The target is a DUF4440 domain-containing protein from Actinomycetes.

Target sequence: MSTTHPDDAEIRSVYAEYLAGWNARSGARISAVLTDDGDVIGFDGSAAHGRLQIAADMRRLFADHQTPAYVGVVRSVRTVAEDVAVVHAVAGMVDVGSDRLDPALHAVHTAVVVKDGRRWKISVLTATPARYHGRPAAVAALTAELEAAR

Starting minibinder: MRRRDFKSPWDAVYALAEEARKNGKDPDSVYILLKFIGSPYAVLRIVERAVKKGDISAEEIARFLRR

Backbone model:
């Protein structure tokens, strides 16, 4: 059974800052919360490896695309070791030109975070679509959870 | 309005990348999205905007997906 880490608030804020960097369209803010060798893995298994490569990818992505904005809720932080935790979060998106969450864009984020020197950083972030095929009540419940966080 | 002109979100992702290449745009920027997006439907939102702006033809994408 995991207990609340003394650094729980900082660990949660590392994930929140990743989303804030995306919403600001700032590769610099995103890369600042990653370890040097951090990984980000998308819905189809495509992956980016390394803080510097992720920063370059983000700059290009934001230059080329209008991207939806994230809304995220950390559901749990599980302590694995003194310097390692797992963040489980749900994330939804508000598309450009909309003021509403789009349920089709919901995802589950799992982040392995590590204490890197004096600060917590994301070592691995992976995203799983939260499609809930054939289960509209689960989609509605997730949407409501995300709306409450707005 | 139609949210699904494609057989699947996966087909939309690849069609978008191939259409970018055919039109002299860099398809790598589309493939980069795959690394950081948690839902294939977010790619569909990008495609819908490109179609509205006239950057990508809806008929070209539909034809590509039928192949």
């Amino acid at each position: 059974m995991s207990t609340t880490h003394p650094d729980d608030a900082e660990i949660r804020s590392v994930y929140a800052e990743y989303l804030a960097g995306w919403n600001a369209r700032s590769g610099a803010r995103i890369s600042a919360v990653l370890t040097d060798d951090g990984d980000v893995i998308g819905f189809d298994g495509s992956a980016a490896h390394g803080r510097l490569q992720i920063a370059a990818d983000m700059r290009r992505l934001f230059a080329d695309h209008q991207t939806p904005a994230y809304v995220g809720v950390v559901r749990s932080v599980r302590t694995v070791a003194e310097d390692v935790a797992v963040v489980h979060a749900v994330a939804g998106m508000v598309d450009v030109g909309s003021d509403r969450l789009d349920p089709a864009l919901h995802a589950v984020h799992t982040a392995v975070v590590v204490k890197d020197g004096r600060r917590w950083k994301i070592s691995v972030l992976t995203a799983t679509p939260a499609r809930y095929h054939g289960r509209p009540a689960a989609v509605a419940a997730l949407t409501a959870e995300l709306e409450a966080a707005r | 309005m139609r949210r699904r002109d494609f057989k699947s979100p996966w087909d939309a992702v690849y069609a978008l990348a191939e259409e970018a290449r055919k039109n002299g745009k860099d398809p790598d920027s589309v493939y980069i999205l795959l690394k950081f997006i948690g839902s294939p439907y977010a790619v569909l939102r990008i495609v819908e905007r490109a179609v509205k702006k006239g950057d990508i033809s809806a008929e070209e994408i539909a034809r590509f997906l039928r192949r």

All structures and binding effects described here are computed, not measured.

## Mutant 1

What does F36N+S39R do to the binder, whose Phe36 sits among target Trp22, Val40, Met58 and Leu61, and whose Ser39 hydrogen-bonds to the target's Ala104 backbone?

Prediction: It ranks far lower, so the starting design remains the parent sequence. No reliable binding arrangement emerges, perhaps because small, polar asparagine fills that hydrophobic pocket poorly.

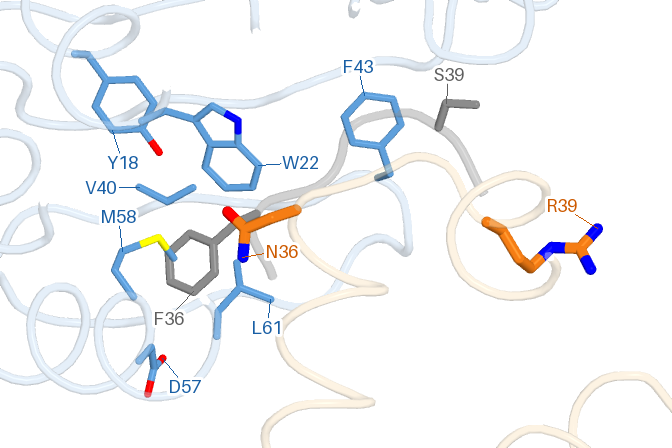
F36N+S39R, with old side chains gray, new ones orange and target residues, including Trp22 and Met58, blue. Only one of the repeated predictions is pictured each time, with dashes for its possible hydrogen bonds; the text counts only contacts that most of the models share.

## Mutant 2

Binder Lys35 forms a salt bridge with target Asp57, Pro40 touches target Phe43, and Arg49 pairs with target Asp95. How does K35N+P40S+R49E fare?

Prediction: It comes out far behind, with no dependable placement, and is dropped. Removing positive charges that face target aspartates is a plausible cause.

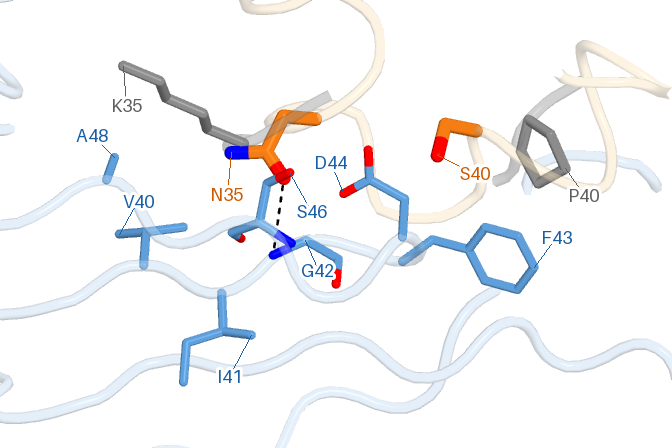
K35N+P40S near target Gly42, Phe43 and Ser46.

## Mutant 3

What about L34K+K35A+P40L, where binder Leu34 and Pro40 touch target Phe43, and Lys35 lies along target Ser46 to Ala48?

Prediction: The mutant is far less likely to bind, by the model, and is discarded. Its placement is uncertain; alanine probably cannot cover that strand as lysine does.

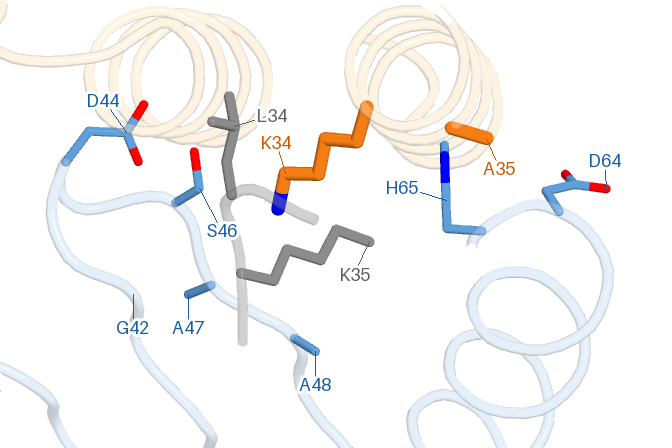
L34K+K35A laid onto the earlier pose, near target Asp44 and Ser46.

## Mutant 4

Binder Val30 grazes target His65, Leu33 rests against target Leu61 and His65, and Phe36 fills the pocket. What follows from V30T+L33Q+F36N?

Prediction: Predicted affinity is much lower, and the parent sequence stays. No convincing complex forms, possibly because polar groups replace hydrophobic packing.

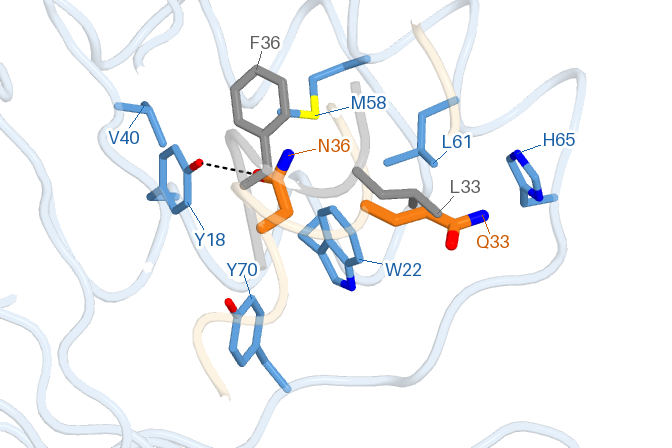
L33Q+F36N near target Trp22, Leu61 and His65.

## Mutant 5

How does I32V+K35Y compare, given that binder Ile32 touches target Asp57 and Arg60, and Lys35 pairs with the same aspartate?

Prediction: It ranks far lower and is set aside. The model cannot place it reliably, and tyrosine may lack the charge and flexibility this site favors.

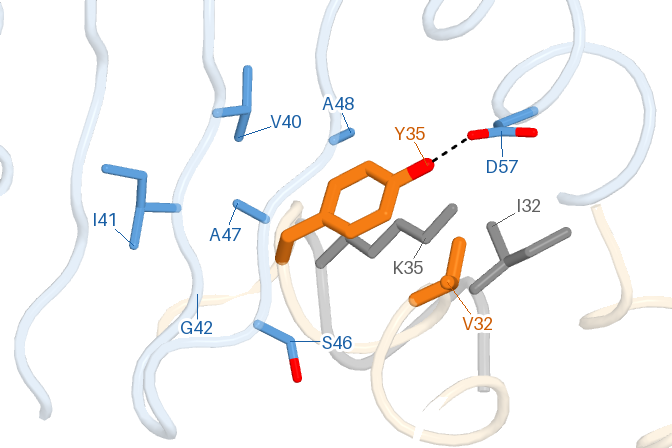
I32V+K35Y near target Ala48 and Asp57.

## Mutant 6

Binder Lys35 lines the target's Ser46 strand, while loop residue Gly38 lightly brushes target Phe43 and Tyr70. What does K35W+G38Y do?

Prediction: Predicted binding is greatly reduced, and neither change is kept. The docking is unresolved; bulky rings may crowd the end of the binder's second helix.

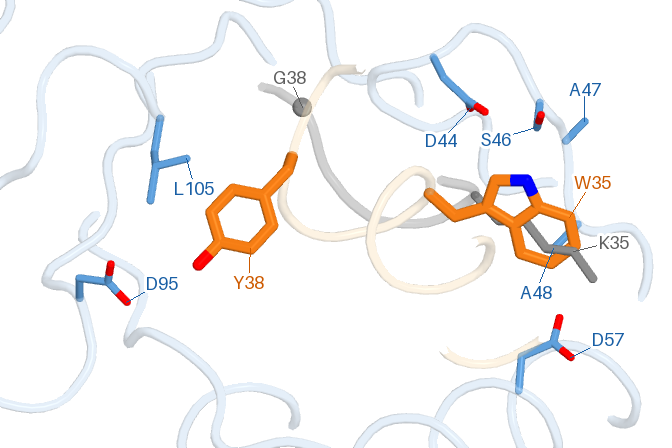
K35W+G38Y near target Ser46, Asp57 and Leu105.

## Mutant 7

What happens with D26N+F36Y, where binder Asp26 forms a salt bridge with target Arg60 and Phe36 occupies the pocket?

Prediction: It ranks higher and becomes the parent sequence. Binder Tyr36 packs against target Trp22, Val40 and Met58, while Asn26 only skims target Arg60. The binder shifts, loosening some packing around target Phe43. Its Lys35 gives up target Asp57 but gains hydrogen bonds to target Ser46 and the Phe43 backbone. This reseating may help, though neither change is tested alone.

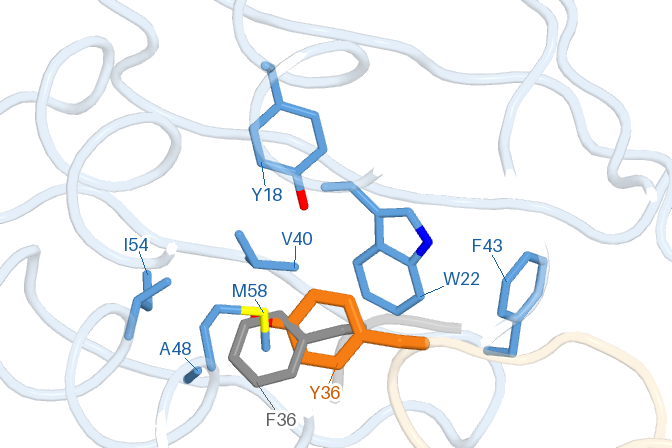
F36Y among target Trp22, Val40 and Met58.

## Mutant 8

Binder Tyr36 holds the pocket, Val47 grazes target His65, and Arg49 engages target Gln66, Asp95 and Val96. Where does Y36F+V47L+R49S land?

Prediction: Far behind the parent sequence, which stays. Binder Phe36 keeps the pocket contacts and Leu47 remains marginal, but Ser49 merely brushes target Gln66. Losing arginine's reach and charge is the likeliest explanation.

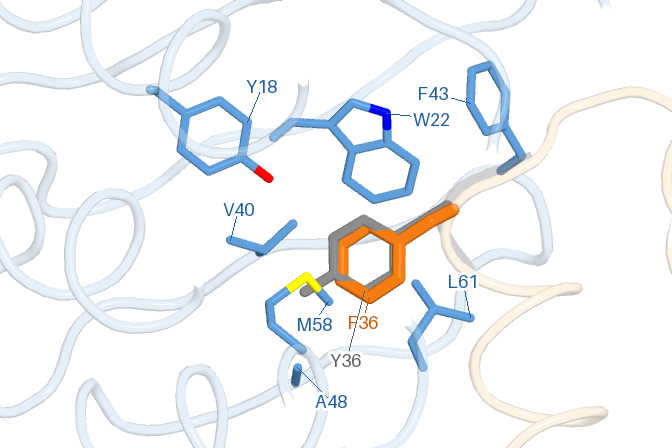
Y36F among target Trp22, Val40 and Met58.

## Mutant 9

What if L33A+R49D replaces binder Leu33, against target Leu61 and His65, and Arg49, paired with target Asp95?

Prediction: Predicted affinity is far lower, so both changes are dropped. Binder Ala33 hardly reaches target Leu61, and Asp49 has no lasting contact. Lost packing and charge pairing probably outweigh a new hydrogen bond from binder Tyr36 to target Asp57.

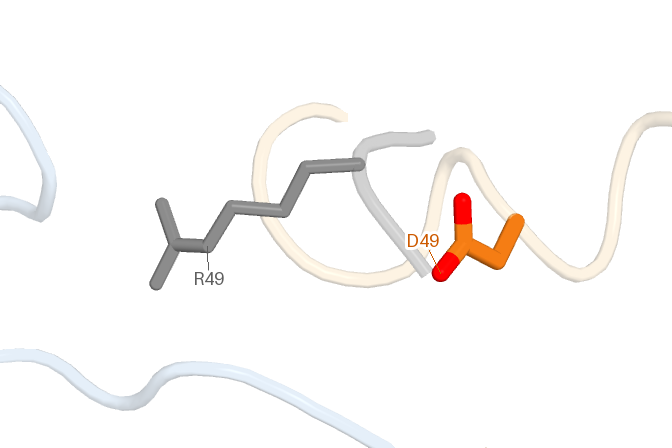
R49D, with the old binder laid onto the new pose.

## Mutant 10

In the binder's third helix, Ile46 touches target His65 and Pro68, and Arg49 meets target Asp95. How does I46V+R49E rank?

Prediction: Much lower, leaving the parent sequence in place. No trustworthy complex emerges. Glutamate may repel the aspartate, and valine offers less packing surface.

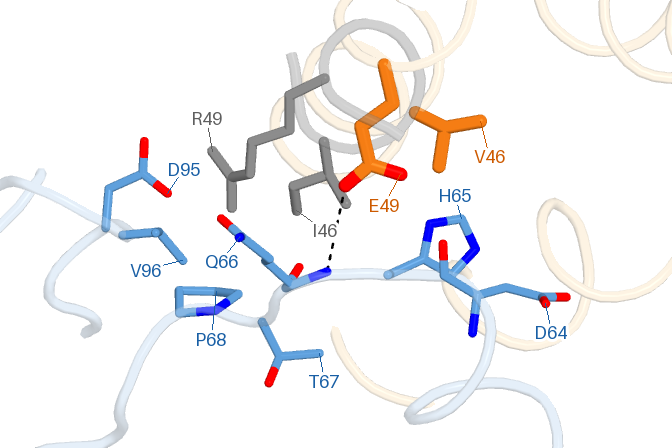
I46V+R49E near target His65, Pro68 and Asp95.

## Mutant 11

What comes of Y36Q+R49K+A50E, which alters the binder's pocket tyrosine, its arginine facing target Asp95, and an alanine grazing target Asp64 and His65?

Prediction: By the model, binding is far less likely, and the mutant is rejected. Its position is unclear; losing the ring and adding an acid near target Asp64 could both hurt.

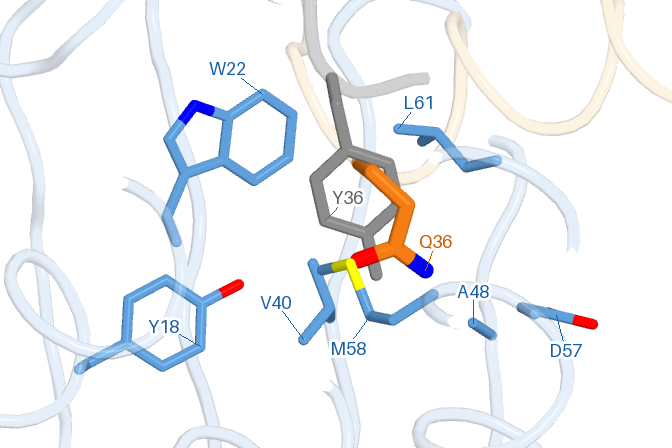
Y36Q among target Trp22, Val40 and Met58.

## Mutant 12

Binder Leu33 contacts target Leu61 and His65, and Tyr36 contacts target Trp22, Val40 and Met58. What is the effect of L33H+Y36A?

Prediction: Predicted binding is sharply reduced, and the parent sequence stands. The model finds no secure fit, plausibly because alanine leaves the pocket largely empty.

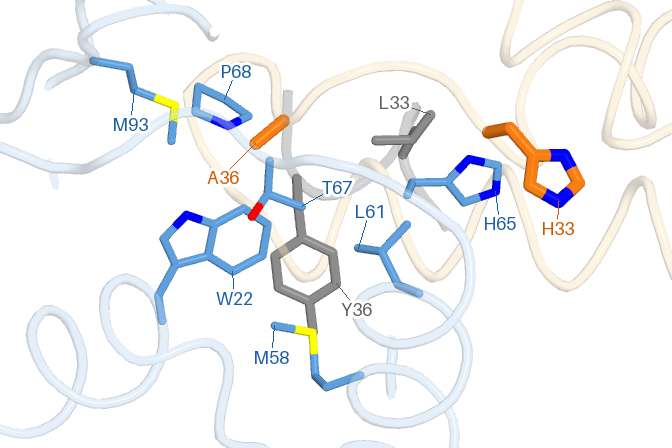
L33H+Y36A near target Trp22, Met58 and Leu61.

## Mutant 13

How does L33A+Y36M+R49D fare, replacing binder residues that meet target Leu61, Trp22 and Asp95, respectively?

Prediction: It falls far behind, without a credible placement, and is discarded. L33A+R49D already ranks far lower, so methionine's own effect cannot be judged.

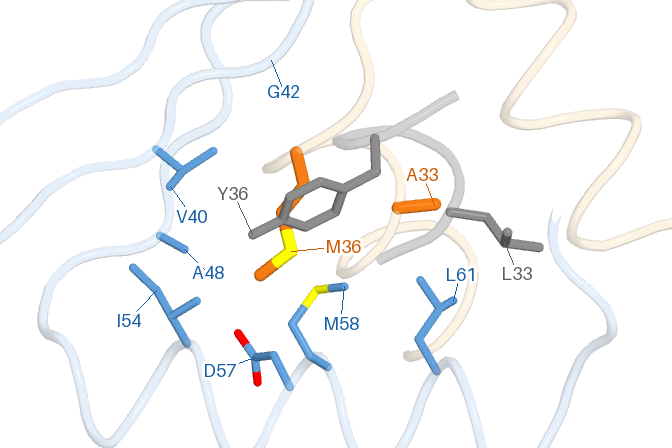
L33A+Y36M near target Val40, Met58 and Leu61.

## Mutant 14

Binder Val30 and Leu34 only skim target His65 and Phe43, respectively, while Arg49 pairs with target Asp95. What does V30K+L34I+R49K bring?

Prediction: A much lower rank, so nothing carries forward. The binding arrangement is uncertain. Lysine may not reproduce arginine's hydrogen bonding, although either other change could be responsible.

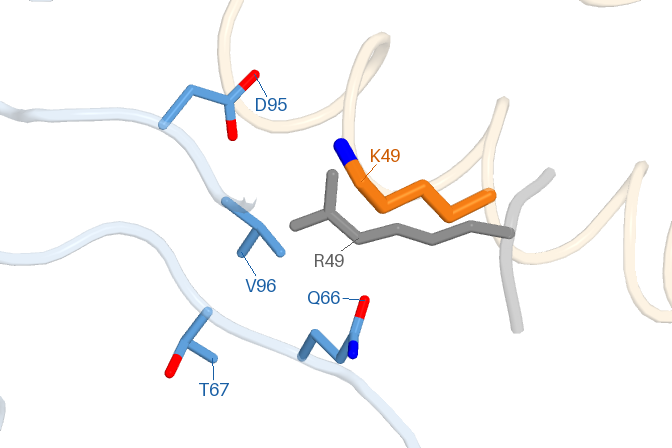
R49K near target Gln66, Asp95 and Val96.

## Mutant 15

What about N26Q+K35D+A50N, where binder Lys35 hydrogen-bonds to target Ser46, and Asn26 and Ala50 graze target Arg60 and Asp64, respectively?

Prediction: Predicted affinity is far lower, and the parent sequence is retained. No firm docking results, perhaps because aspartate is short and brings negative charge near target Asp57.

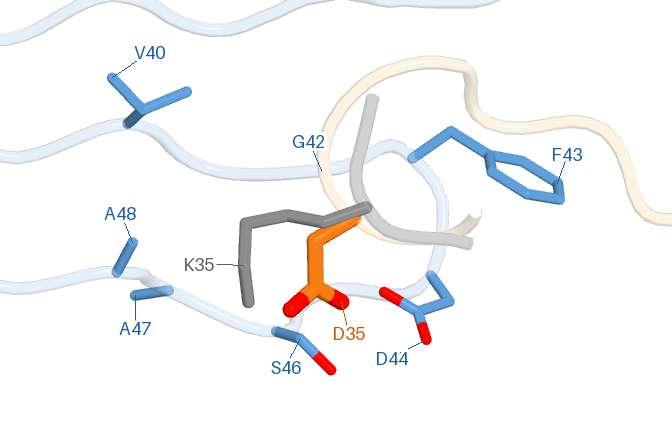
K35D near target Gly42, Ser46 and Ala48.

## Mutant 16

Binder Lys35 lies against target Gly42 and Ala48, while Ala20 and Tyr41 have no stable target contact. How does A20L+K35R+Y41R compare?

Prediction: It comes out ahead and is the new parent sequence. Binder Arg35 keeps the hydrogen bonds to target Phe43 and Ser46, adds packing against Ala47 and restores the salt bridge to Asp57. Binder Leu20 and Arg41 stay off the interface. Arginine's long, charged side chain is thus a likely contributor, though its effect is not isolated.

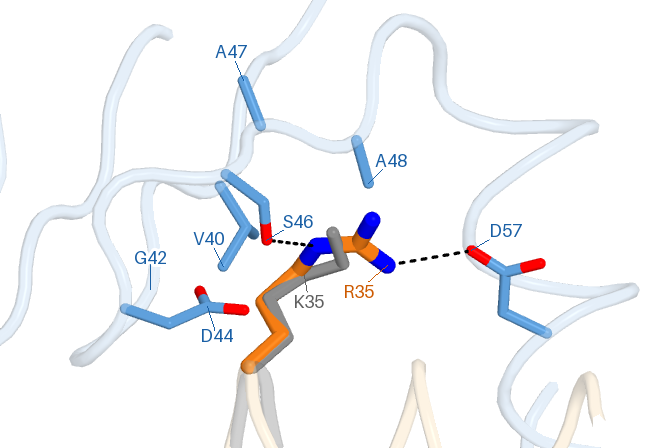
K35R near target Ser46, Ala47 and Asp57.

## Mutant 17

What does L16Y+K25R+A42Y do, when binder Ala42 just brushes target Leu105, and Leu16 and Lys25 make no lasting contact?

Prediction: Predicted binding is improved, and all three changes join the parent sequence. Binder Tyr42 packs against target Pro68, Asp95 and Leu105, and hydrogen-bonds to Asp95 and the Val96 backbone. Binder Tyr16 and Arg25 remain unengaged, and some packing is lost elsewhere. A ring with a polar tip seems to suit this mixed patch, though the other changes may contribute.

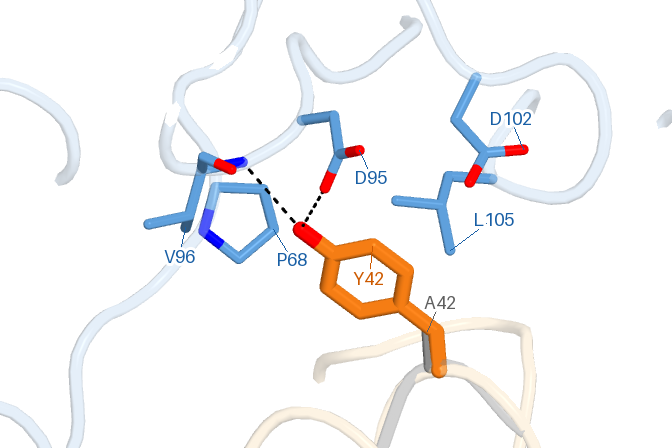
A42Y among target Pro68, Asp95, Val96 and Leu105.

## Mutant 18

Binder Asp28 grazes target Arg60, while loop residues Arg4 and Asp55 lie off the interface. Where does R4E+D28S+D55L rank?

Prediction: Lower, and it is not kept. Binder Ser28 gains a hydrogen bond to target Arg60 and the other positions remain unengaged, so the contacts do not explain the decline.

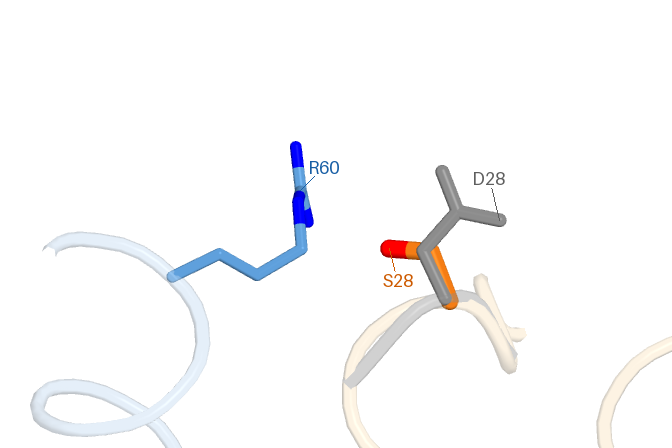
D28S beside target Arg60.

## Mutant 19

What follows from F6Y+I46V, where binder Phe6 has no persistent target contact and Ile46 rests against target His65?

Prediction: It comes out far behind and is dropped. Binder Val46 still touches that histidine, Tyr6 stays unengaged, and Ile32 and Arg49 regain contacts with target Arg60 and Asp95, respectively. These contacts leave the loss unexplained.

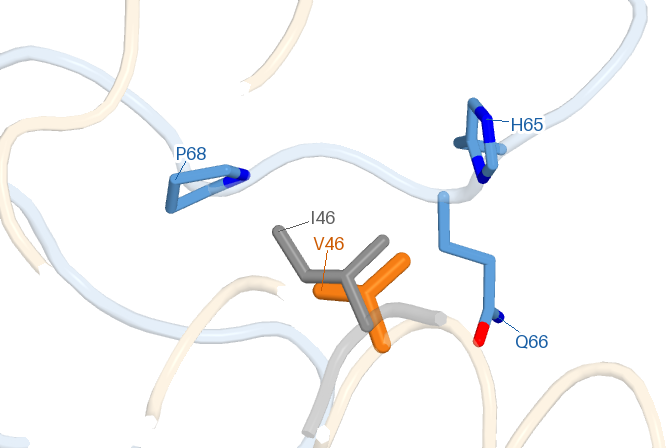
I46V near target His65, Gln66 and Pro68.

## What does this target want from a binder?

The best design is mutant 17, which ranks far higher than the start and carries L16Y+A20L+K25R+D26N+K35R+F36Y+Y41R+A42Y.

Final sequence: MRRRDFKSPWDAVYAYAEELRKNGRNPDSVYILLRYIGSPRYVLRIVERAVKKGDISAEEIARFLRR

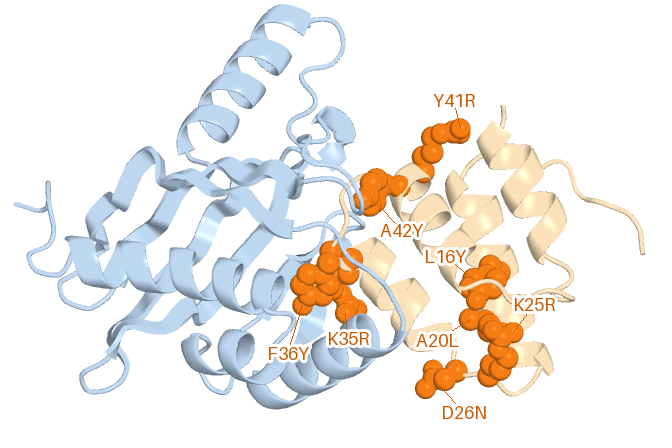
The final complex, with the target pale blue, the binder pale orange and side chains that differ from the start as orange spheres.

On the binder's second helix, the predictions favor an aromatic ring at position 36, in the pocket of target Trp22, Val40 and Met58. Beside it, they favor a long, positive side chain at 35, reaching target Ser46 and Asp57, and leucine at 33 against target Leu61 and His65.

On the third helix, they favor tyrosine at 42 against target Pro68, Asp95 and Leu105, isoleucine at 46 by target His65, and arginine at 49 near target Asp95 and Val96. Binder Ser29, Ile37 and Arg45 also support the modelled interface, meeting target Asp64, Trp22 and Asp95, respectively, but are never varied.

The predictions disfavor mutants that lose the ring at 36 or the positive charge at 35, put small or polar residues at 33, shorten Ile46, or replace Arg49, even with lysine. Because every mutant combines changes, each of these preferences is an inference.